# Shaping a nanobody against a secreted protein

Our target is known simply as "secreted protein", and the sequence may cover just one domain of it.

Target: MSIHTRPWRLPLAALLLGLSGAALAHNPICECEEVQAGEIRCKGGFSDGSGAPGVTLDVIGYDEQILVPGKLGADSTLTFKRPDGEFYVLFDAGPGHVVEIDHADIAAP

Starting nanobody, numbered sequentially along the chain: QLQLVESGGGLVQAGGSMRLSCAASRNVDDLSVGWHRQAPGKQRELVAKILNDKIRYADSVKGRFTISRDNTKNTVYLQMNSLKVEDTAVYYCAAREDSTAAVYWGQGTQVTVSS

The predicted pose of the binder on its target:
Amino acid sequence: MSIHTRPWRLPLAALLLGLSGAALAHNPICECEEVQAGEIRCKGGFSDGSGAPGVTLDVIGYDEQILVPGKLGADSTLTFKRPDGEFYVLFDAGPGHVVEIDHADIAAP
Amino acid sequence: QLQLVESGGGLVQAGGSMRLSCAASRNVDDLSVGWHRQAPGKQRELVAKILNDKIRYADSVKGRFTISRDNTKNTVYLQMNSLKVEDTAVYYCAAREDSTAAVYWGQGTQVTVSS
Repeated sequence: MSIHTRPWRLPLAALLLGLSGAALAHNPICECEEVQAGEIRCKGGFSDGSGAPGVTLDVIGYDEQILVPGKLGADSTLTFKRPDGEFYVLFDAGPGHVVEIDHADIAAP
Repeated sequence: QLQLVESGGGLVQAGGSMRLSCAASRNVDDLSVGWHRQAPGKQRELVAKILNDKIRYADSVKGRFTISRDNTKNTVYLQMNSLKVEDTAVYYCAAREDSTAAVYWGQGTQVTVSS
């Protein structure tokens, strides 16, 4: 008596192709953290996994003055001294591709 | 250029409600739009801001104020409930198109809350 087993190959391939096609959105993403007391590092990018080297990242006070003008480096990061008072970080990759991160969302270590 | 015109301010009793309107001269759906206020002798401060689907409120107004917009009218609203004397200020609408553009400010509308 032989037991016949058939590999289940075609449905898995179709499923993988369907999932791959759905994952290509290009939305801006920016994450900031305080890497040591008084120093914040932000990393920018896009939801499709691409980086954001050279993209504008500004630190803006609640009066809308630019406290720290900046651009992301080749590693898509920028490190800056945490301003006193209230501010937000503006990741700006062009019209419709802007992310704001409020200072209250940037936890101290 | 973008022009912003505030309206809806005035005198209100403490505990009352008021809605401010900010009429924009063009569509602002993809801009950061917010309300700021400046009380006499104080620095201008953020009240509420909306960008895409994200909304931020100053802690002093959370649960009492609501920012919203009507894209068909190019208008952003600030609904203010449970008003306190401390809410007395000139309220400004502001919008930022991108990080290198100037901030567009309205002329302001006075809100006075009497006890």

Every structure and outcome we discuss is a computational prediction about the interface, and none has been measured.

## 1. K49F

We begin in the binder's CDR2 with K49F. The starting design cannot be placed reliably on the target, so we don't know what K49 touches. As a result of the substitution, predicted affinity is lost. The variant has no dependable placement either, so contacts offer no explanation, and the start remains the running best.

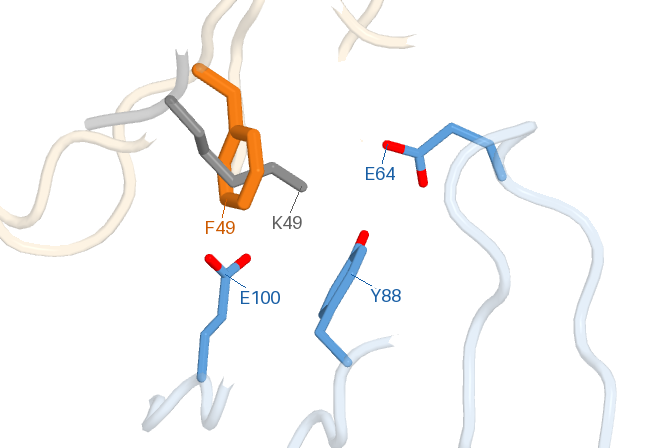
K49F near target E64, Y88 and E100, with the old side chain gray, the new one orange and the target's residues blue. Dashes in these pictures mark polar contacts in a single prediction; the text follows the consensus of the predictions, so the two can differ.

## 2. D98S

Now we move to CDR3, where D98S replaces an aspartate whose contacts are also unknown. In the model, this likely favors complex formation, and we have a new running best.

A pose emerges in which S98 hydrogen-bonds to target D92 and the G94 backbone, resting against G94 and P95. An aspartate would presumably be repelled by D92, whereas serine is neutral and small enough to fit.

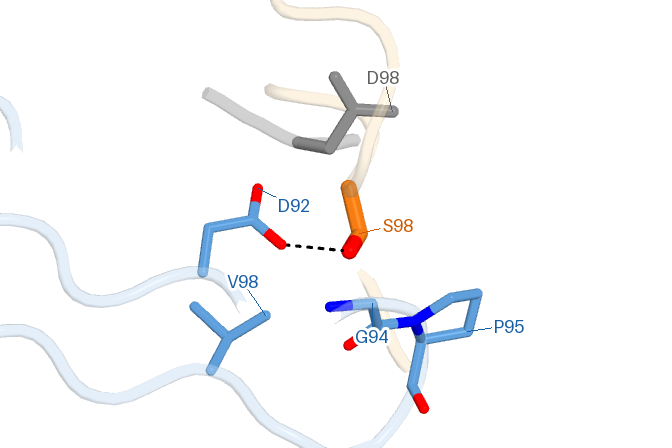
D98S with target D92, G94, P95 and V98.

## 3. S32L

In CDR1, S32L removes a serine that hydrogen-bonds to target E100. A quick look at the prediction: it seems to help binding, so L32 joins S98 in the running best.

The leucine lies against target Y88. Meanwhile, binder K49 trades its salt bridge to target E64 for bridges to E100 and D102, and binder R96 gains contact with target L90. Leucine may both cover the aromatic ring and free E100 for the lysine.

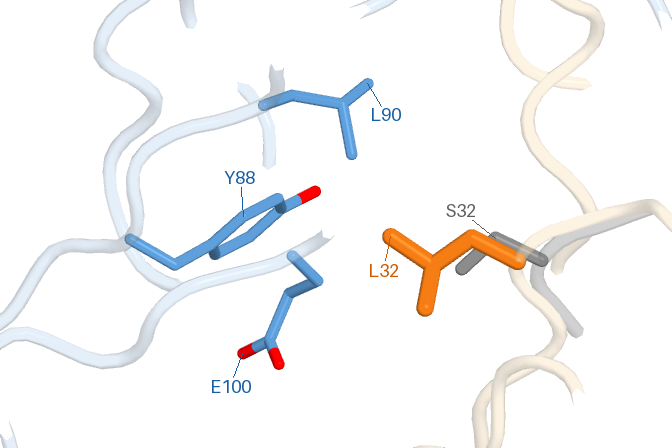
S32L with target Y88, L90 and E100.

## 4. R96I

Next comes R96I in CDR3. This arginine leans on target I60 and L90, forms a salt bridge with E64, and hydrogen-bonds to Y88 and the E64 backbone. With isoleucine, computed affinity drops, so we keep R96.

I96 merely touches target E64. Binder D30 and L32 pick up target P95 and E100, respectively, but apparently cannot make up for the arginine's interactions.

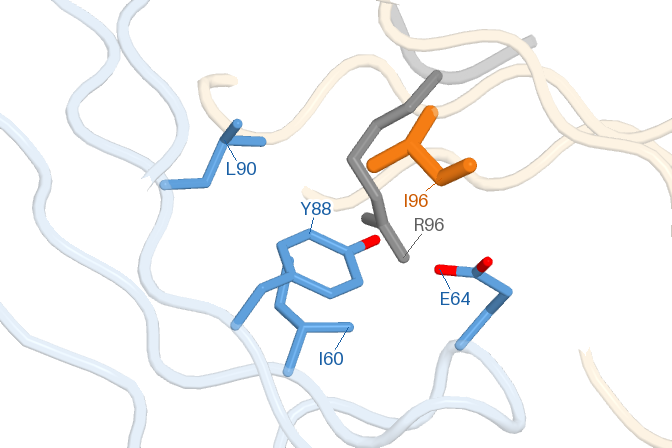
R96I with target I60, E64, Y88 and L90.

## 5. R56Y

R56Y changes a CDR2 arginine that lies against target D102 and pairs with its charge. This is predicted to leave complex formation about the same, and R56 stays. The tyrosine contacts target Y62 and D102, so added packing may offset the missing salt bridge.

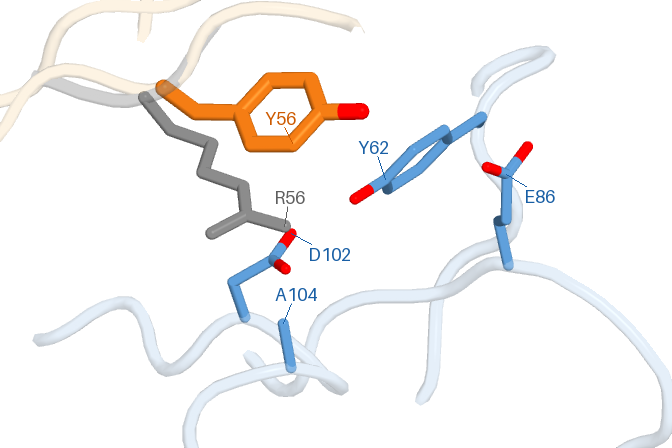
R56Y with target Y62, E86, D102 and A104.

## 6. L32N

Back in CDR1, L32N puts an amide where leucine meets target Y88. Our reading of the model: it seems to hurt binding badly, and we keep L32.

N32 hydrogen-bonds to target E100, just as serine did. Binder K49 leaves target E100 and D102 for E64, and binder L51 loses target V99. The pattern suggests that a polar residue here competes with the lysine for E100.

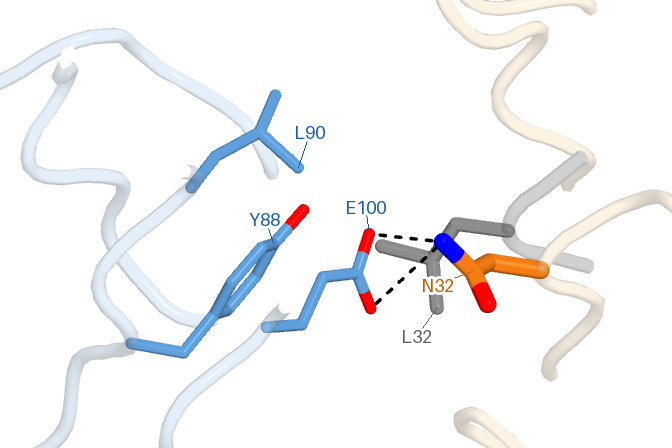
L32N with target Y88, L90 and E100.

## 7. K54R

K54R alters a CDR2 lysine that forms salt bridges with target E100 and D105 and hydrogen-bonds to the E100 backbone. Predicted affinity is neither clearly gained nor lost, so K54 remains. Arginine gives up the E100 salt bridge but retains the rest, which may be enough.

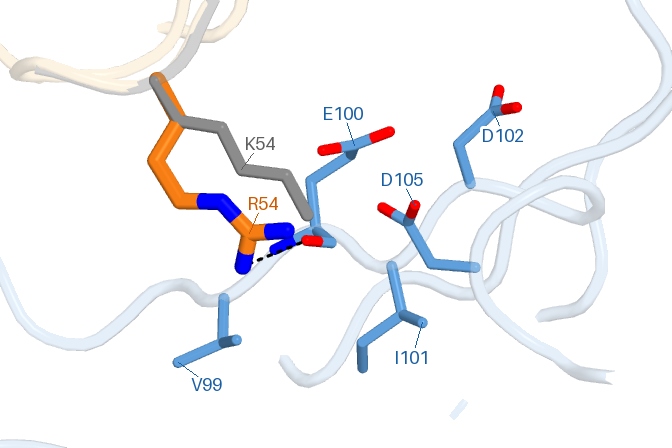
K54R with target V99, E100, I101, D102 and D105.

## 8. S98R

S98R enlarges the CDR3 serine, which in the running best only grazes target D92, G94, P95 and V98. By prediction, this strongly disfavors complex formation, and serine stays.

You might expect a salt bridge to target D92, but R98 settles on P95 and V98 instead. Binder K49, L51 and R96 lose their respective contacts with target D102, V99 and L90. The extra bulk probably shifts the interface.

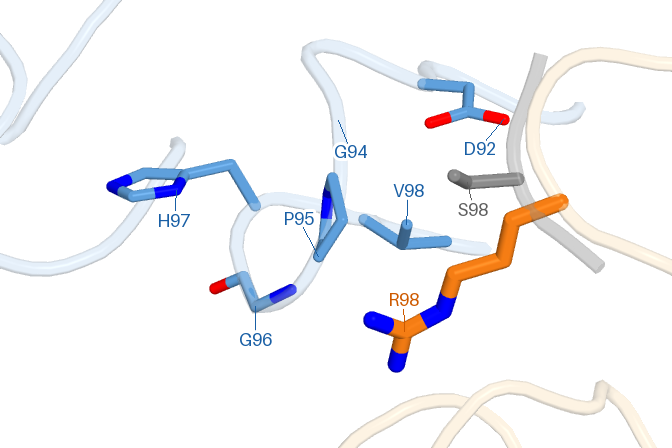
S98R with target D92, G94, P95, G96, H97 and V98.

## 9. D30G

D30G removes a CDR1 aspartate that hydrogen-bonds to the backbone of target G96. At a glance, the prediction seems binding-neutral, and we retain D30. Glycine makes no lasting contact, while binder S99 takes over from R96 against target L90. The hydrogen bond appears dispensable.

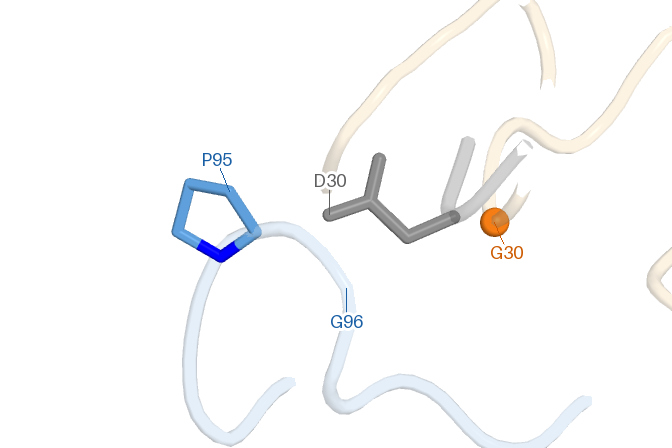
D30G with target P95 and G96.

## 10. R96T

R96T puts a short polar side chain where the CDR3 arginine reaches target I60, E64, Y88 and L90. As a result, much of the predicted affinity is lost, and the running best stands. The model can no longer place the binder with confidence; threonine plausibly lacks the necessary reach and charge.

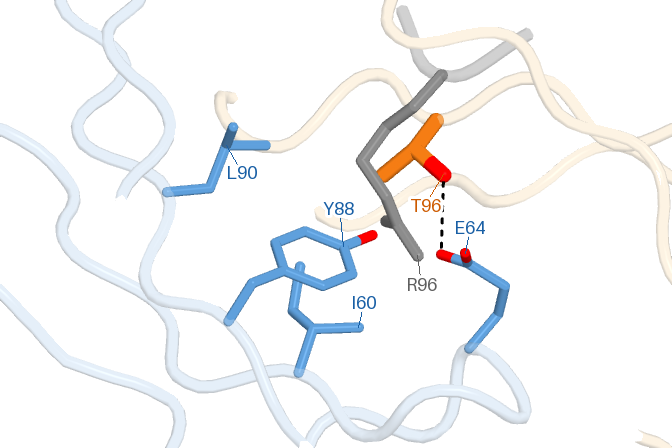
R96T with target I60, E64, Y88 and L90.

## 11. L51K

In CDR2, L51K replaces a leucine lying along the target strand at V98, V99 and E100. This is expected to weigh heavily against complex formation, so we keep leucine. No reliable pose remains. Even with E100 nearby, burying a charge against valines is probably costly.

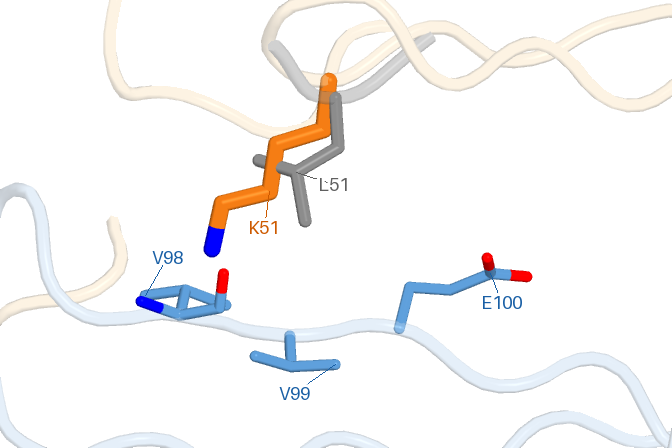
L51K, with the variant laid onto the earlier design's pose, beside target V98, V99 and E100.

## 12. R96L and A101D

This design pairs R96L with A101D, both in CDR3. The arginine engages target I60, E64, Y88 and L90, while the alanine just brushes I66. The computed verdict: the pair seems to hurt binding, and neither goes forward.

L96 covers target I60, Y88 and L90 but lets go of E64, and binder S98 gains packing against target L90 and D92. Binder D101 sits near target D58, another negative charge. Lost polar bonds, repulsion or both could be responsible.

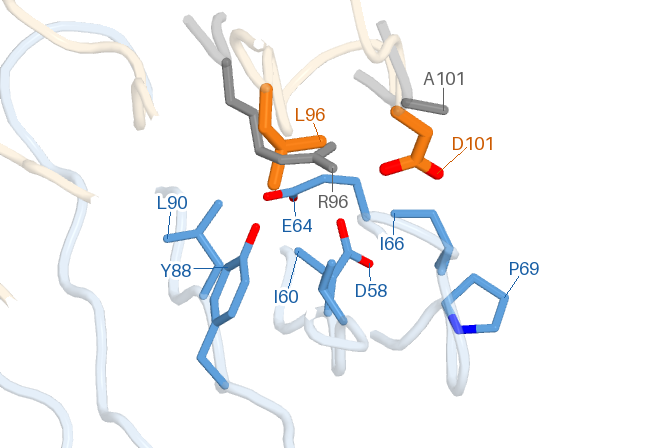
R96L and A101D with target D58, I60, E64, I66, P69, Y88 and L90.

## 13. L32S and S98W

Here L32S replaces the CDR1 leucine on target Y88, and S98W replaces the CDR3 serine skimming target D92, G94, P95 and V98. Together they cost a great deal of predicted affinity, and we adopt neither. The binder's position becomes uncertain. Lost packing and crowding are both plausible, but this design cannot separate them.

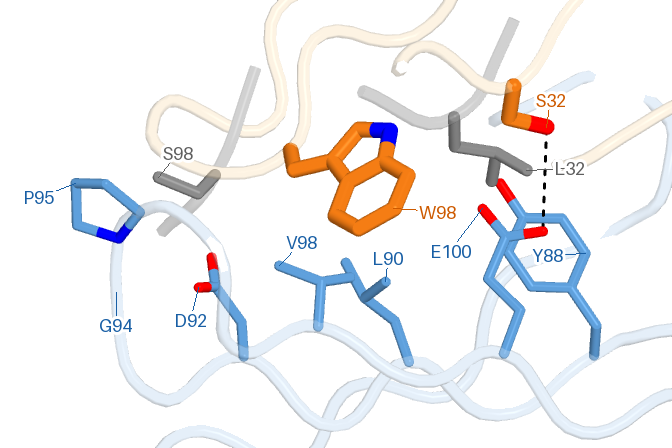
L32S and S98W with target Y88, L90, D92, G94, P95, V98 and E100.

## 14. L51R

L51R revisits the CDR2 leucine on target V98, V99 and E100. In the model, it sharply disfavors complex formation, so L51 stays. As with lysine, we get no trustworthy pose, which again suggests that this patch suits a nonpolar partner.

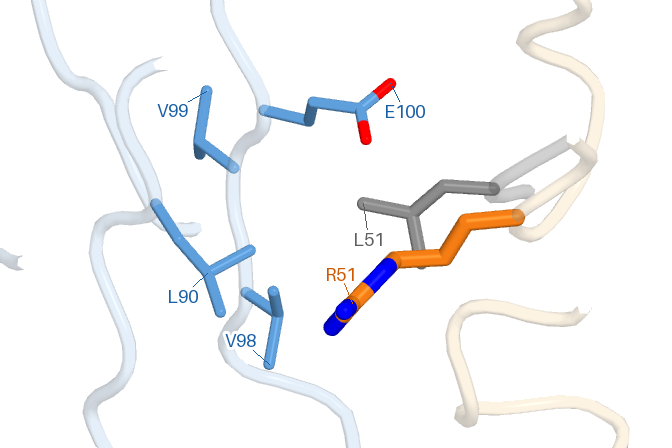
L51R with target L90, V98, V99 and E100.

## 15. V28I and S99V

Now we combine V28I in CDR1 with S99V in CDR3. V28 has no consistent target contact, while S99 hydrogen-bonds to target D92 through both backbone and side chain. A quick pass over the prediction: the pair seems to help binding, and both enter the running best.

I28 still makes no lasting contact, and V99 keeps only the backbone bond. Binder R96 also loses its hydrogen bond to target Y88 and its packing against L90. These contacts don't explain the gain, and we cannot credit either substitution alone.

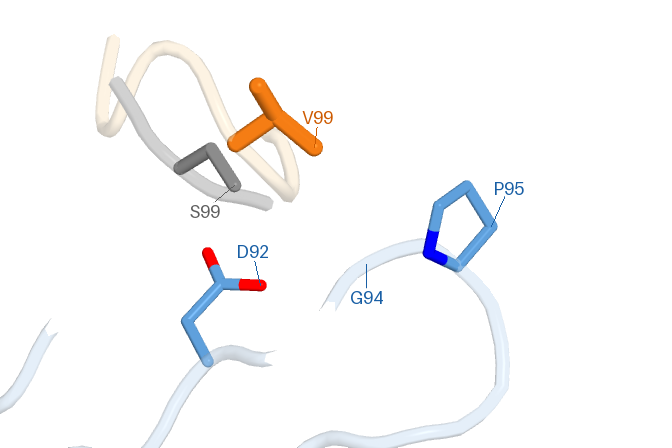
S99V with target D92, G94 and P95.

## 16. R96Y

R96Y replaces the CDR3 arginine, which now touches target I60 and holds E64 by both charge and backbone. As a result, modelled affinity falls steeply, and arginine stays.

Tyrosine hydrogen-bonds to target D58 and contacts I60, I66 and L90. But its link to E64 is gone, and binder S98 and V99 lose their hydrogen bonds to target G94 and D92. Accommodating the ring may displace the loop.

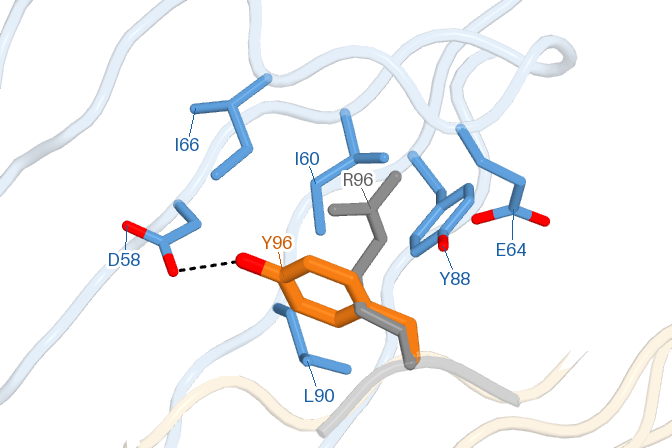
R96Y, with the old binder laid onto the new pose, beside target D58, I60, E64, I66, Y88 and L90.

## 17. L51F

L51F brings an aromatic ring to the CDR2 position facing target V98, V99 and E100. Complex formation is predicted to be strongly disfavored, so we keep leucine. F51 misses target V99, and binder S98 loses its bond to the target's G94 backbone. Shape seems to matter here as well as hydrophobicity.

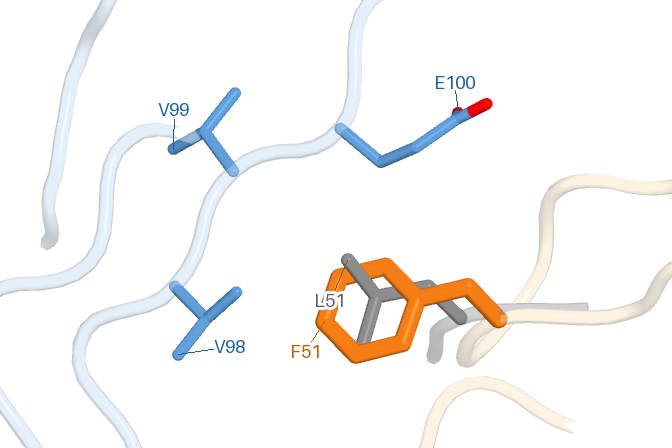
L51F with target V98, V99 and E100.

## 18. D30F

D30F swaps the CDR1 aspartate, now resting against target G96. In brief, it seems binding-neutral in the model, and D30 remains. Phenylalanine makes the same contact, so, as glycine suggested, this position looks tolerant.

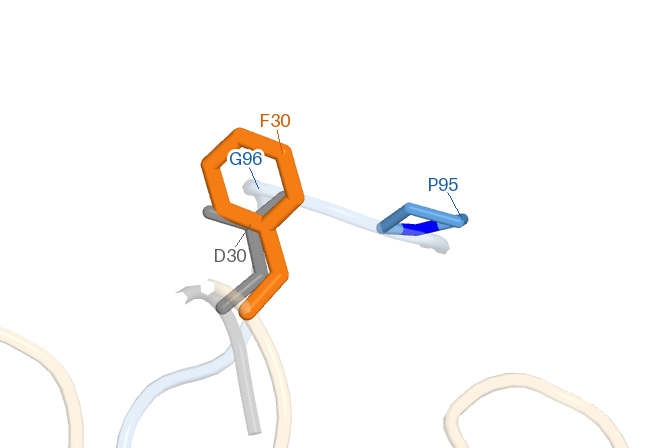
D30F with target P95 and G96.

## What this target wants from a binder

Our best overall is design 15, carrying V28I, S32L, D98S and S99V. It is predicted to bind far better than the start, with moderate confidence in its interface.

Final nanobody: QLQLVESGGGLVQAGGSMRLSCAASRNIDDLLVGWHRQAPGKQRELVAKILNDKIRYADSVKGRFTISRDNTKNTVYLQMNSLKVEDTAVYYCAARESVTAAVYWGQGTQVTVSS

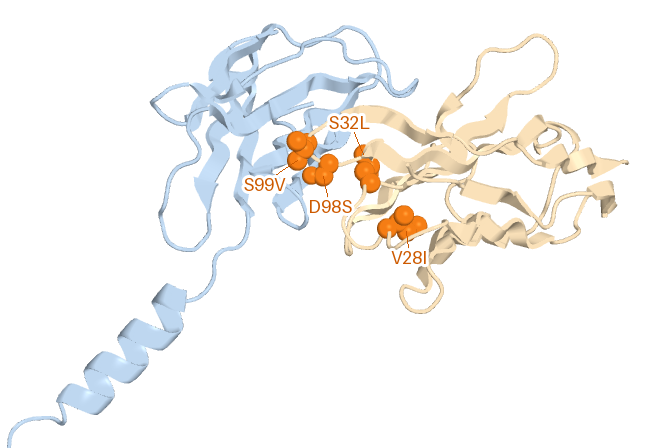
The final complex, with the target pale blue, the binder pale orange and side chains that differ from the start as orange spheres.

So what do the predictions favor? First, they favor well-placed positive charge on an acidic surface. Binder R96 pairs with target E64, and every design replacing it fares worse. Binder K49, K54 and R56 meet the target's E100, D102 and D105 cluster, although K54R and R56Y are each tolerated.

Second, they favor fitted nonpolar contacts: binder L32 on target Y88, and binder L51 along target V98 to E100. The framework's H36, L46 and W105, with CDR3's V103, add untested contacts around target Y62 and E64.

Third, they favor a small, neutral residue at binder position 98, where serine bonds to target D92 and G94, alongside a backbone bond from binder V99 to D92. Binder position 30, by contrast, accepts very different side chains.

On the binder, the predictions argue against polar residues at 32, positive charge or an aromatic ring at 51, and charge or bulk at 98. More tentatively, they argue against placing an acid beside target D58.